# Editing an antibody Fv against a DUF1653 protein

The target is a DUF1653 domain-containing protein from Pseudomonadota: MAMQDFRPGVYRHYKGDHYLALGLARADETDEVVVVYTRLYARAGLPMSTRLLRIWNETVDTGAGPQPRFAYVGHVTPEQG

The starting Fv, numbered sequentially along each chain: VH: QVQLQESGPGLVKPSETLSLTCTVSGFSVTSYNLHWVRQAPGKGLEWLGVILKDGGTRYNTPFTSRLTISVDTSKNQFSLKLSSVTAADTAVYYCARSIEGYFDHWGQGTLVTVSS VL: EIVLTQSPDFQSVTPKEKVTITCRASQSIVYFLHWYQQKPDQSPKLLIKHASTLESGIPSRFSGSGSGTDFTLTINSLEAEDAATYYCQQGALLPATFGQGTKLEIK

Here is the predicted structure of the unmutated complex.
């Protein structure tokens, strides 16, 4: 029984903003795997996007050393009522 | 019964165009992504390119200027043309179909030799 | 391009023994790693898809494991008919890529 390697949930982009990764999909135009995600901050325009799996998993060099383009931080936890 | 079969000339002269056809049965060429993969004698497998269900094509980088993949829906066939061939293009050529990025069915392969 | 590196390149093995072949990807491909068997003068044959799912009709002595970048094909009691070359392949990203192959021979 194979385990899913990809974890849906909240990720921090290396520039600081947070995104909710919904899961993986195949882009019909290329037959490549993409991450489907949505921003967790307000902005005009479409809130959901796709990102090629290779780009999602990249390490970026910000001059202070390598860091992930998207770092997993957890899943959304409802506020205590 | 799903079946793919390559056909075409086994000998091609340098600088000419290699042309192969894959005839499929048991499925429609418009229902799957269809690929060409080759294997030089004694060597590993090399992916050449794909024609997607919607008719779009993607080619491996070394071949982008020389490779054309096309489909003939009336004959349930798809084809490969590789221009300006050299001895380095001598290989067994396979057609294959894919599901979710893996190749579940392959043709038998056809050897193409590039020689004067 | 995602590079797949198999190990070993060649292995001579005794029947009934366990055989392990590894495939390492240059970046994470999640579970989108597939294994093929190719006998002399034959086309490749799909053995395992999505890292660990055995293709219909393939003997249960074959198994696959791994995710991310490190993957393993195991033959859990080698039979003489398993002498072949084995390839891993990733299908998450274009171009599709294959490992360089692992040739198994019977002692």
């Amino acid at each position: 029984m194979a385990m899913q390697d990809f974890r849906p949930g909240v990720y921090r982009h290396y520039k600081g903003d947070h995104y909710l990764a919904l899961g993986l999909a195949r882009a019909d135009e290329t037959d490549e795997v993409v991450v489907v995600y949505t921003r967790l901050y307000a902005r005009a325009g479409l809130p959901m996007s796709t990102r090629l799996l290779r780009i999602w998993n990249e390490t970026v060099d910000t001059g202070a050393g390598p860091q992930p383009r998207f770092a997993y931080v957890g899943h959304v936890t409802p506020e205590q009522g | 019964q799903v079946q793919l079969q390559e056909s075409g000339p086994g000998l091609v002269k340098p600088s000419e165009t290699l042309s192969l056809t894959c005839t499929v049965s048991g499925f429609s060429v418009t229902s799957y992504n269809l690929h060409w993969v080759r294997q030089a004698p004694g060597k590993g497998l090399e992916w050449l390119g794909v024609i997607l269900k919607d008719g779009g094509t993607r080619y491996n980088t070394p071949f982008t200027s020389r490779l054309t993949i096309s489909v003939d829906t009336s004959k349930n066939q798809f084809s490969l043309k590789l221009s300006s061939v050299t001895a380095a293009d001598t290989a067994v050529y396979y057609c294959a179909r894919s599901i979710e990025g893996y190749f579940d069915h392959w043709g038998q392969g056809t050897l193409v030799t590039v020689s004067s | 391009e995602i590079v797949l590196t198999q190990s070993p390149d060649f292995q001579s093995v005794t029947p009934k023994e366990k055989v392990t072949i590894t495939c390492r990807a240059s970046q994470s491909i999640v579970y989108f790693l597939h294994w093929y068997q190719q006998k002399p003068d034959q086309s490749p044959k799909l053995l395992i898809k999505h890292a660990s799912t055995l293709e219909s009709g393939i003997p249960s002595r074959f198994s696959g494991s791994g995710s991310g970048t490190d993957f393993t094909l195991t033959i859990n009691s080698l039979e003489a008919e398993d002498a072949a070359t084995y390839y891993c392949q990733q299908g998450a990203l274009l171009p599709a890529t294959f490992g360089q192959g692992t040739k198994l021979e019977i002692k």

Structures and outcomes here are all computed, with a model's assessment of the interface standing in for an assay.

## Light V30L/A92S

The first mutant, light V30L/A92S, is strongly disfavored by the calculation. In the starting design, our template, light Val30 in CDR-L1 rests against target Asp5, Leu24 and Leu53. Light Ala92 in CDR-L3 lies against target Val33, and their backbones share a hydrogen bond. The model cannot place the mutant reliably, and this pair alone cannot show which edit is responsible. Neither is kept.

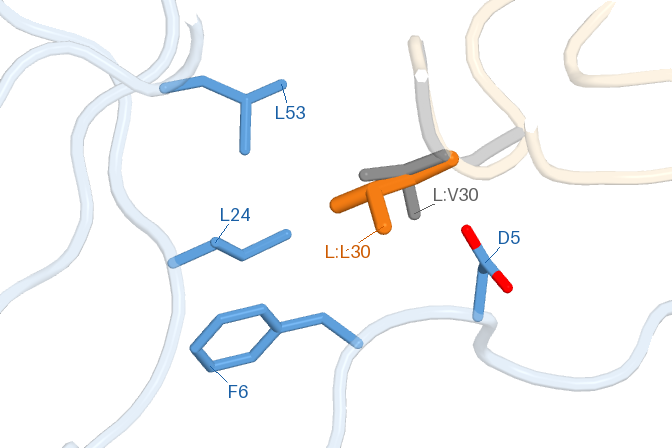
Light V30L is overlaid on the template's pose, with the old side chain gray, the new one orange, and target Asp5, Phe6, Leu24 and Leu53 blue. Here and below, any dashes link polar atoms that lie close in one sampled model; a bond that most other predictions lack is treated as absent in the text.

## Heavy S98T

Heavy S98T leaves the prediction essentially unchanged. Heavy Ser98 in CDR-H3 only grazes target Asp31, and threonine does the same, adding a methyl group but little reach. The template keeps serine.

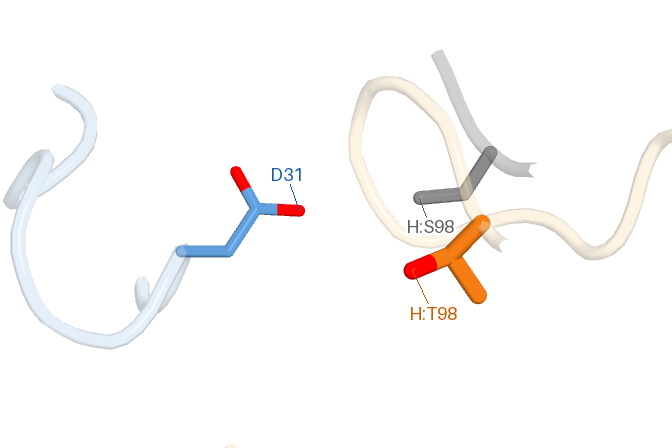
Heavy S98T is shown beside target Asp31.

## Light V30K/L94Q

With light V30K/L94Q, the Fv is much less likely to bind, by the model, and no dependable structure emerges. Lysine brings a long, charged chain to a site beside target Leu24 and Leu53. Glutamine replaces light Leu94 in CDR-L3, which leans on target Glu32 and hydrogen-bonds to it through the backbone. Either edit could be costly, and both are dropped.

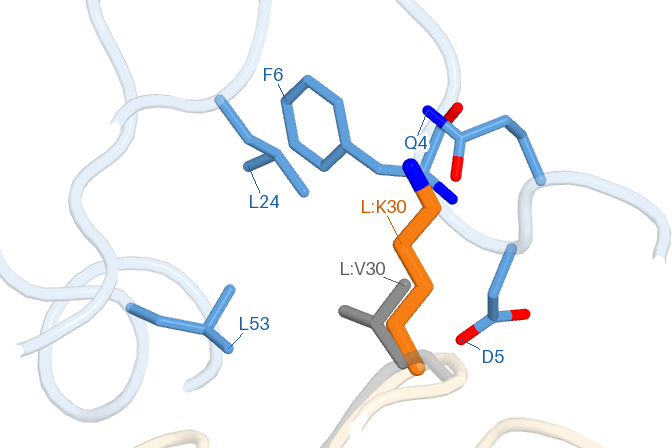
Light V30K is superimposed on the template's pose near target Asp5, Leu24 and Leu53.

## Light G91N

The predicted effect of light G91N is negative. Light Gly91 in CDR-L3 uses its backbone to hydrogen-bond with target Arg26, whereas the mutant's placement is uncertain. Glycine fits spaces and backbone angles that other residues cannot, so asparagine may crowd or bend the loop. Glycine stays.

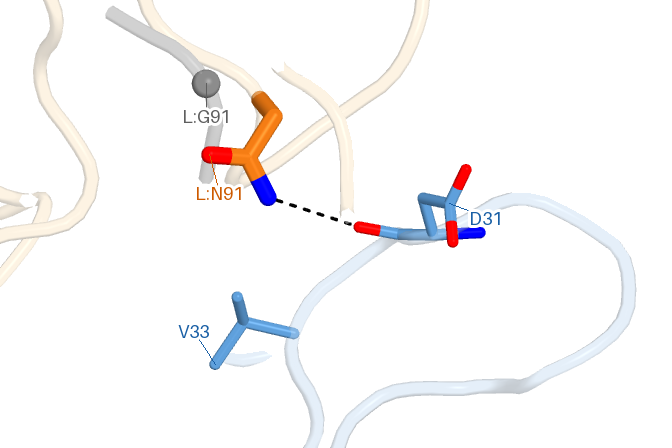
Light G91N appears with target Asp31 and Val33.

## Light L93Y

Light L93Y is disfavored by the calculation and set aside. Light Leu93 in CDR-L3 sits against target Leu52 and Arg54. Tyrosine can stack on arginine, but here it yields no trustworthy arrangement, perhaps because the ring is too bulky.

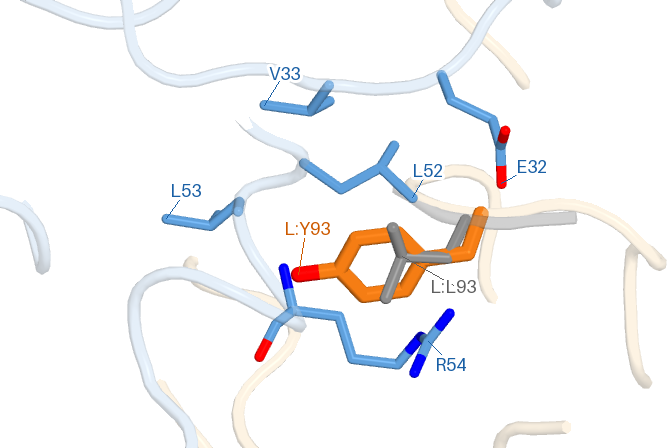
Light L93Y is drawn among target Glu32, Val33, Leu52, Leu53 and Arg54.

## Heavy L52D

Heavy L52D has a large negative predicted effect. Heavy Leu52 in CDR-H2 contacts target Thr30, and with aspartate the model settles on no clear complex. That threonine lies amid target Asp28, Glu29, Asp31 and Glu32, so the edit plausibly trades nonpolar contact for charge repulsion. Leucine is retained.

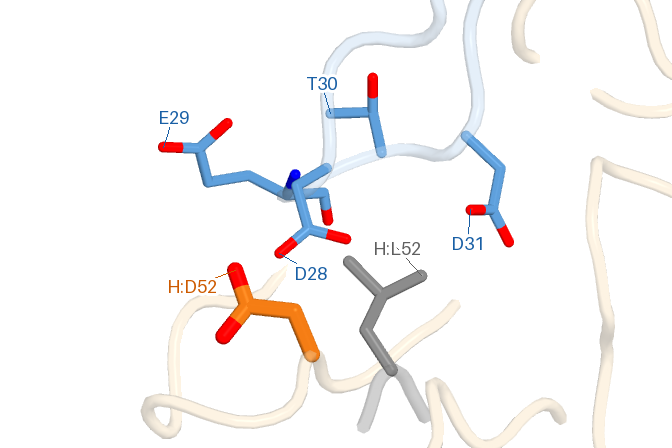
Heavy L52D is shown with target Asp28, Glu29, Thr30 and Asp31.

## Heavy G101Q

The calculation is indifferent to heavy G101Q. Heavy Gly101 in CDR-H3 merely brushes target Arg26 and Asp31. Glutamine lies against that aspartate and hydrogen-bonds to its backbone, while heavy Glu100 gains contact with target Arg26. The contacts do not explain why these additions bring no benefit. The template is unchanged.

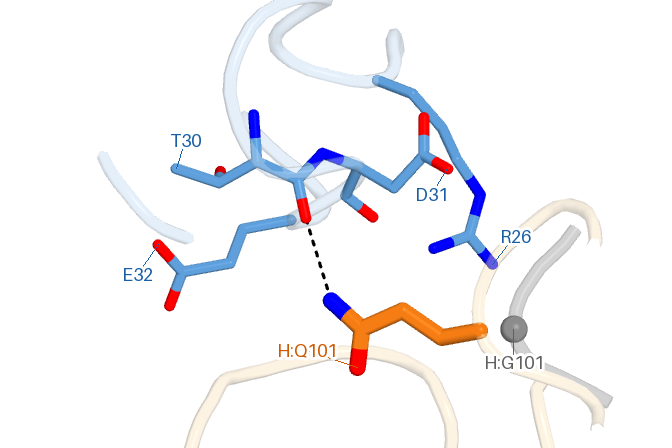
Heavy G101Q appears near target Arg26, Thr30, Asp31 and Glu32.

## Light V30L

On its own, light V30L makes binding far less likely, by the model. Valine's fit against target Asp5, Leu24 and Leu53 gives way to an unresolved placement. Leucine is also hydrophobic, but it is longer and branches farther from the backbone, which suggests that shape matters here. This edit could account for the first mutant's result, leaving the effect of light A92S unknown. Valine stays.

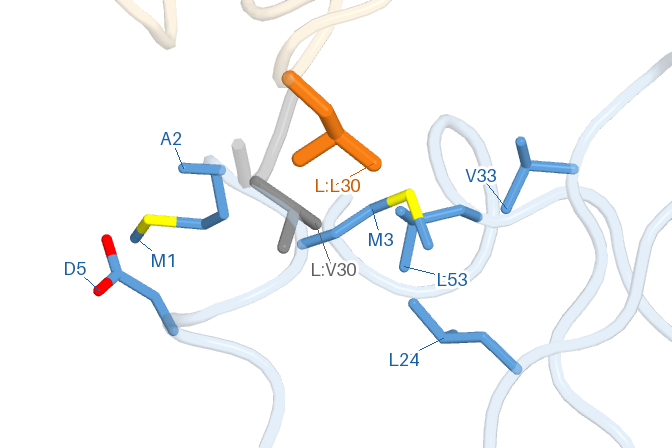
Light V30L is drawn with nearby target residues including Asp5, Leu24, Val33 and Leu53.

## Heavy S98R

Heavy S98R is favored by the calculation. Where serine hardly reaches target Asp31, arginine forms a salt bridge with its side chain and a hydrogen bond to its backbone. Elsewhere, heavy Asn33 gains a hydrogen bond to the backbone of target Glu29, and salt bridges join heavy Lys53 to target Asp28 and heavy Glu100 to target Arg26.

Length and positive charge, which threonine lacks, probably suit this acidic loop enough to outweigh the like charge of nearby target Arg26. This mutant becomes the template.

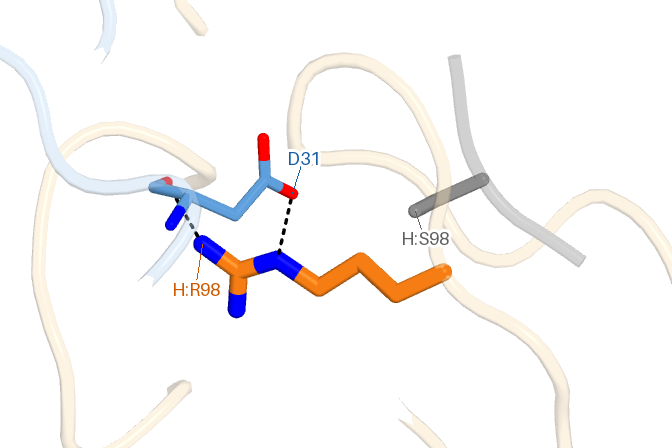
Heavy S98R is shown next to target Asp31.

## Light L94F

For light L94F, the predicted effect is strongly negative. Light Leu94 holds target Glu32 through close contact and a backbone hydrogen bond, while the mutant cannot be positioned with confidence. A rigid aromatic ring may not fit where the backbone approaches so closely. The edit is discarded.

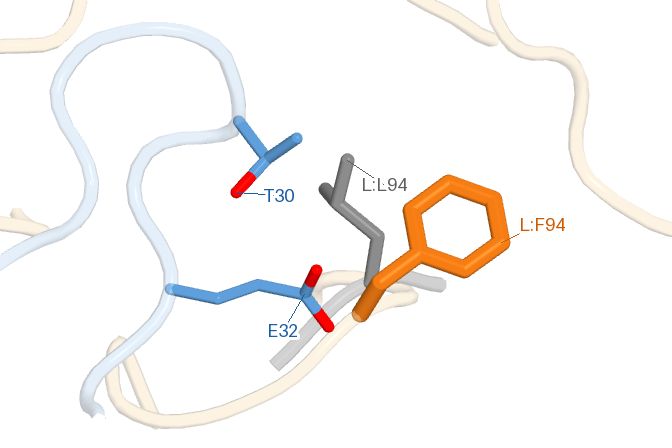
Light L94F appears beside target Thr30 and Glu32.

## Heavy D54S

Heavy D54S makes the Fv more likely to bind, by the model. Heavy Asp54 in CDR-H2 has no consistent partner, but serine touches target Glu29 and hydrogen-bonds to it. Heavy Leu52 also meets that glutamate, although light Ser28 loses its hydrogen bond to target Asp5. Exchanging a carboxylate for a hydroxyl probably relieves repulsion while supplying a donor. The edit joins heavy S98R in the template.

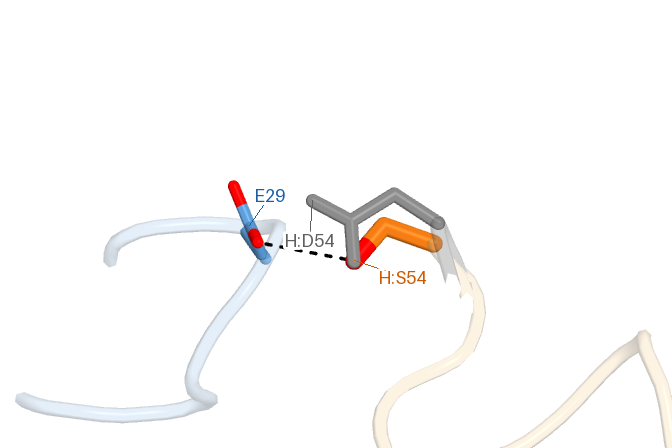
Heavy D54S is drawn with target Glu29.

## Light G91K

The calculation heavily disfavors light G91K. The template's backbone hydrogen bond to target Arg26 cannot be followed in the mutant, whose placement is unreliable. A positive charge might seem suited to the acidic loop, but together with the asparagine result, this points to little room for a side chain. Glycine remains.

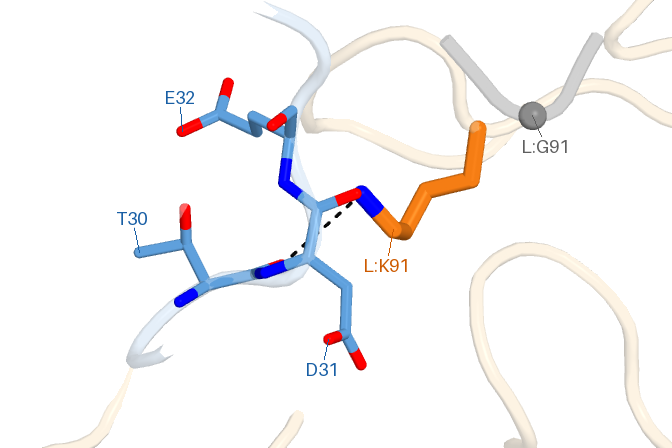
Light G91K is shown near target Thr30, Asp31 and Glu32.

## Heavy I99Q/light G91A

Heavy I99Q/light G91A is less likely to bind than the template, by the model. Heavy Ile99 in CDR-H3 skims target Asp31, and glutamine finds no steady contact. Light Ala91 lacks glycine's hydrogen bond to target Arg26 and only grazes target Asp31, Glu32 and Val33.

Heavy Arg98 loses both bonds to target Asp31 as heavy Asn33 gains one, and heavy Ser54 no longer nestles against target Glu29. The result fits a preference for glycine at light position 91, but the edits are not separated. Neither is carried forward.

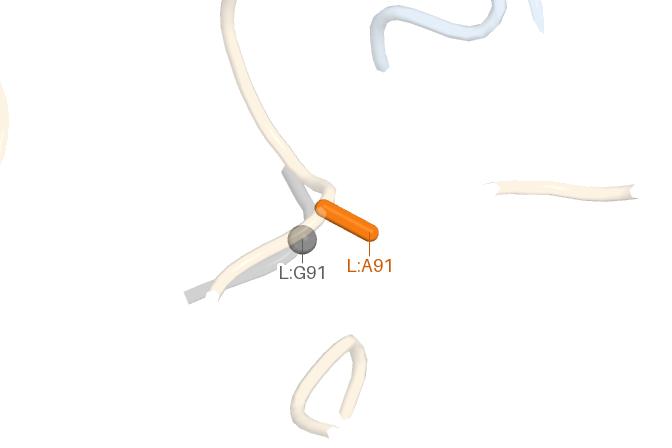
Light G91A is shown with no target residue close enough to draw.

## Heavy G101Y

Heavy G101Y is sharply negative in its predicted effect. In the current template, the backbone of heavy Gly101 hydrogen-bonds to target Asp31, and tyrosine leaves no credible complex. Since glutamine is tolerated on an earlier template, the likely difficulty is the ring's bulk more than a strict need for glycine. The template stands.

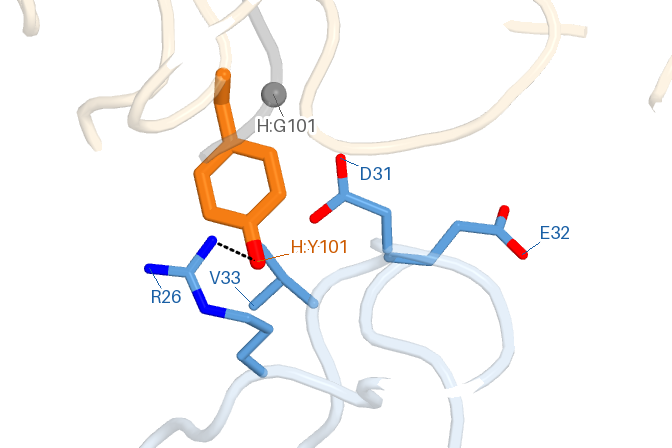
Heavy G101Y appears among target Arg26, Asp31, Glu32 and Val33.

## Light Y31N

Light Y31N is roughly neutral in the calculation. Light Tyr31 in CDR-L1 rests on target Asp5, whereas asparagine makes only glancing contact with target Met1 and Met3. The ring therefore seems to contribute little. The edit is not adopted.

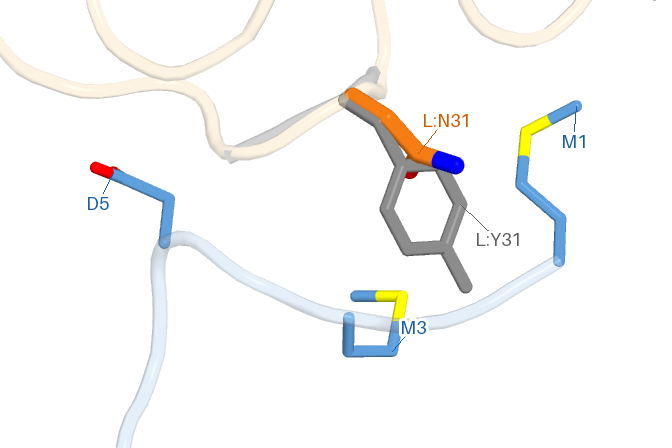
Light Y31N is drawn with target Met1, Met3 and Asp5.

## Light V30I

The calculation disfavors light V30I. Isoleucine keeps valine's contacts with target Leu24 and Leu53 but exchanges target Asp5 for Phe6. It branches near the backbone as valine does, which may explain a milder penalty than leucine's on the earlier template. Even one extra carbon appears unwelcome, and valine is kept.

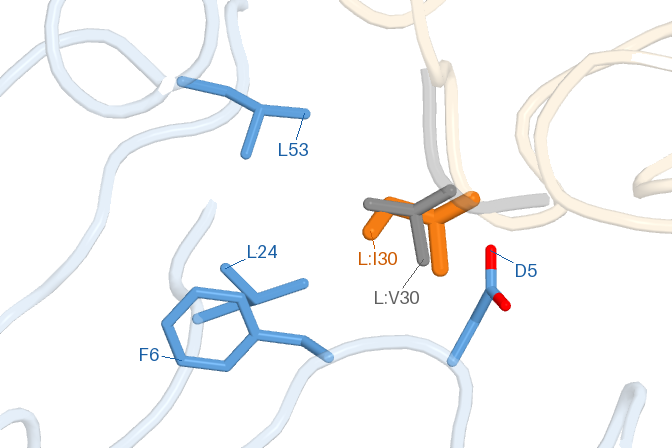
Light V30I is shown against target Asp5, Phe6, Leu24 and Leu53.

## Heavy G101D/light L93S

The predicted effect of heavy G101D/light L93S is positive. Heavy Asp101 gives up glycine's backbone hydrogen bond and scarcely meets target Asp31. Light Ser93 preserves leucine's contact with target Arg54, which light Ile2 in the framework now also touches, perhaps because serine leaves room. Hydrogen bonds form from heavy Asn33 to target Asp31 and from heavy Lys53 to the backbone of target Asp28.

Meanwhile, heavy Arg98 loses its salt bridge and hydrogen bond to target Asp31, and heavy Glu100 loses its salt bridge to target Arg26. These exchanges do not clearly explain the gain, and neither edit can take sole credit. Both enter the template.

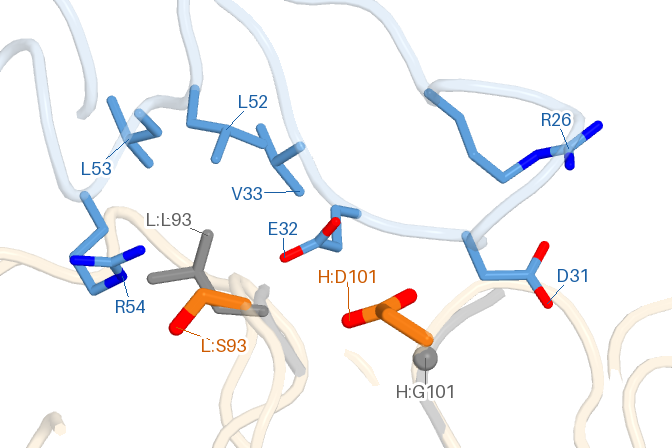
Heavy G101D/light L93S is drawn with target residues including Arg26, Asp31, Leu52 and Arg54.

## The resulting design and what the target wants

The best design overall carries heavy D54S/S98R/G101D and light L93S: VH: QVQLQESGPGLVKPSETLSLTCTVSGFSVTSYNLHWVRQAPGKGLEWLGVILKSGGTRYNTPFTSRLTISVDTSKNQFSLKLSSVTAADTAVYYCARRIEDYFDHWGQGTLVTVSS VL: EIVLTQSPDFQSVTPKEKVTITCRASQSIVYFLHWYQQKPDQSPKLLIKHASTLESGIPSRFSGSGSGTDFTLTINSLEAEDAATYYCQQGASLPATFGQGTKLEIK

By the model, it is far more likely to bind than the start, although its predicted interface is only moderately confident.

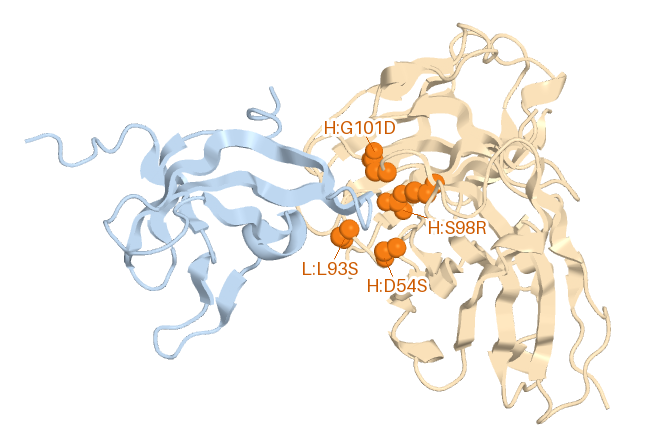
The whole final complex is shown with the target pale blue, the Fv pale orange, and side chains that differ from the start as orange spheres.

Along the target's acidic stretch from Asp28 to Glu32, the predictions favor hydrogen-bond donors and well-placed positive charges. Single edits support a small hydroxyl at heavy 54 and arginine at heavy 98, though that arginine ends up touching target Asp31 without a salt bridge. Heavy Asn33, Lys53 and Arg58 add polar contacts that no edit tests, and nonpolar heavy Leu52 covers target Glu29 and Thr30.

On the light chain, the predictions favor a close fit: compact Val30 on target Leu24, glycine at position 91, and Leu94 on target Glu32. Light Phe32 covers target Leu24 and Val33, and light Ala92 pairs with the backbone of that valine. Light Ile2, Gln27 and Ser93 gather around target Arg54.

The calculation argues against enlarging light 30 or 91, against the aromatic rings tried at light 93, light 94 and heavy 101, and against aspartate at heavy 52 or 54. That caution about negative charge is local, since aspartate at heavy 101 is favored when paired with serine at light 93.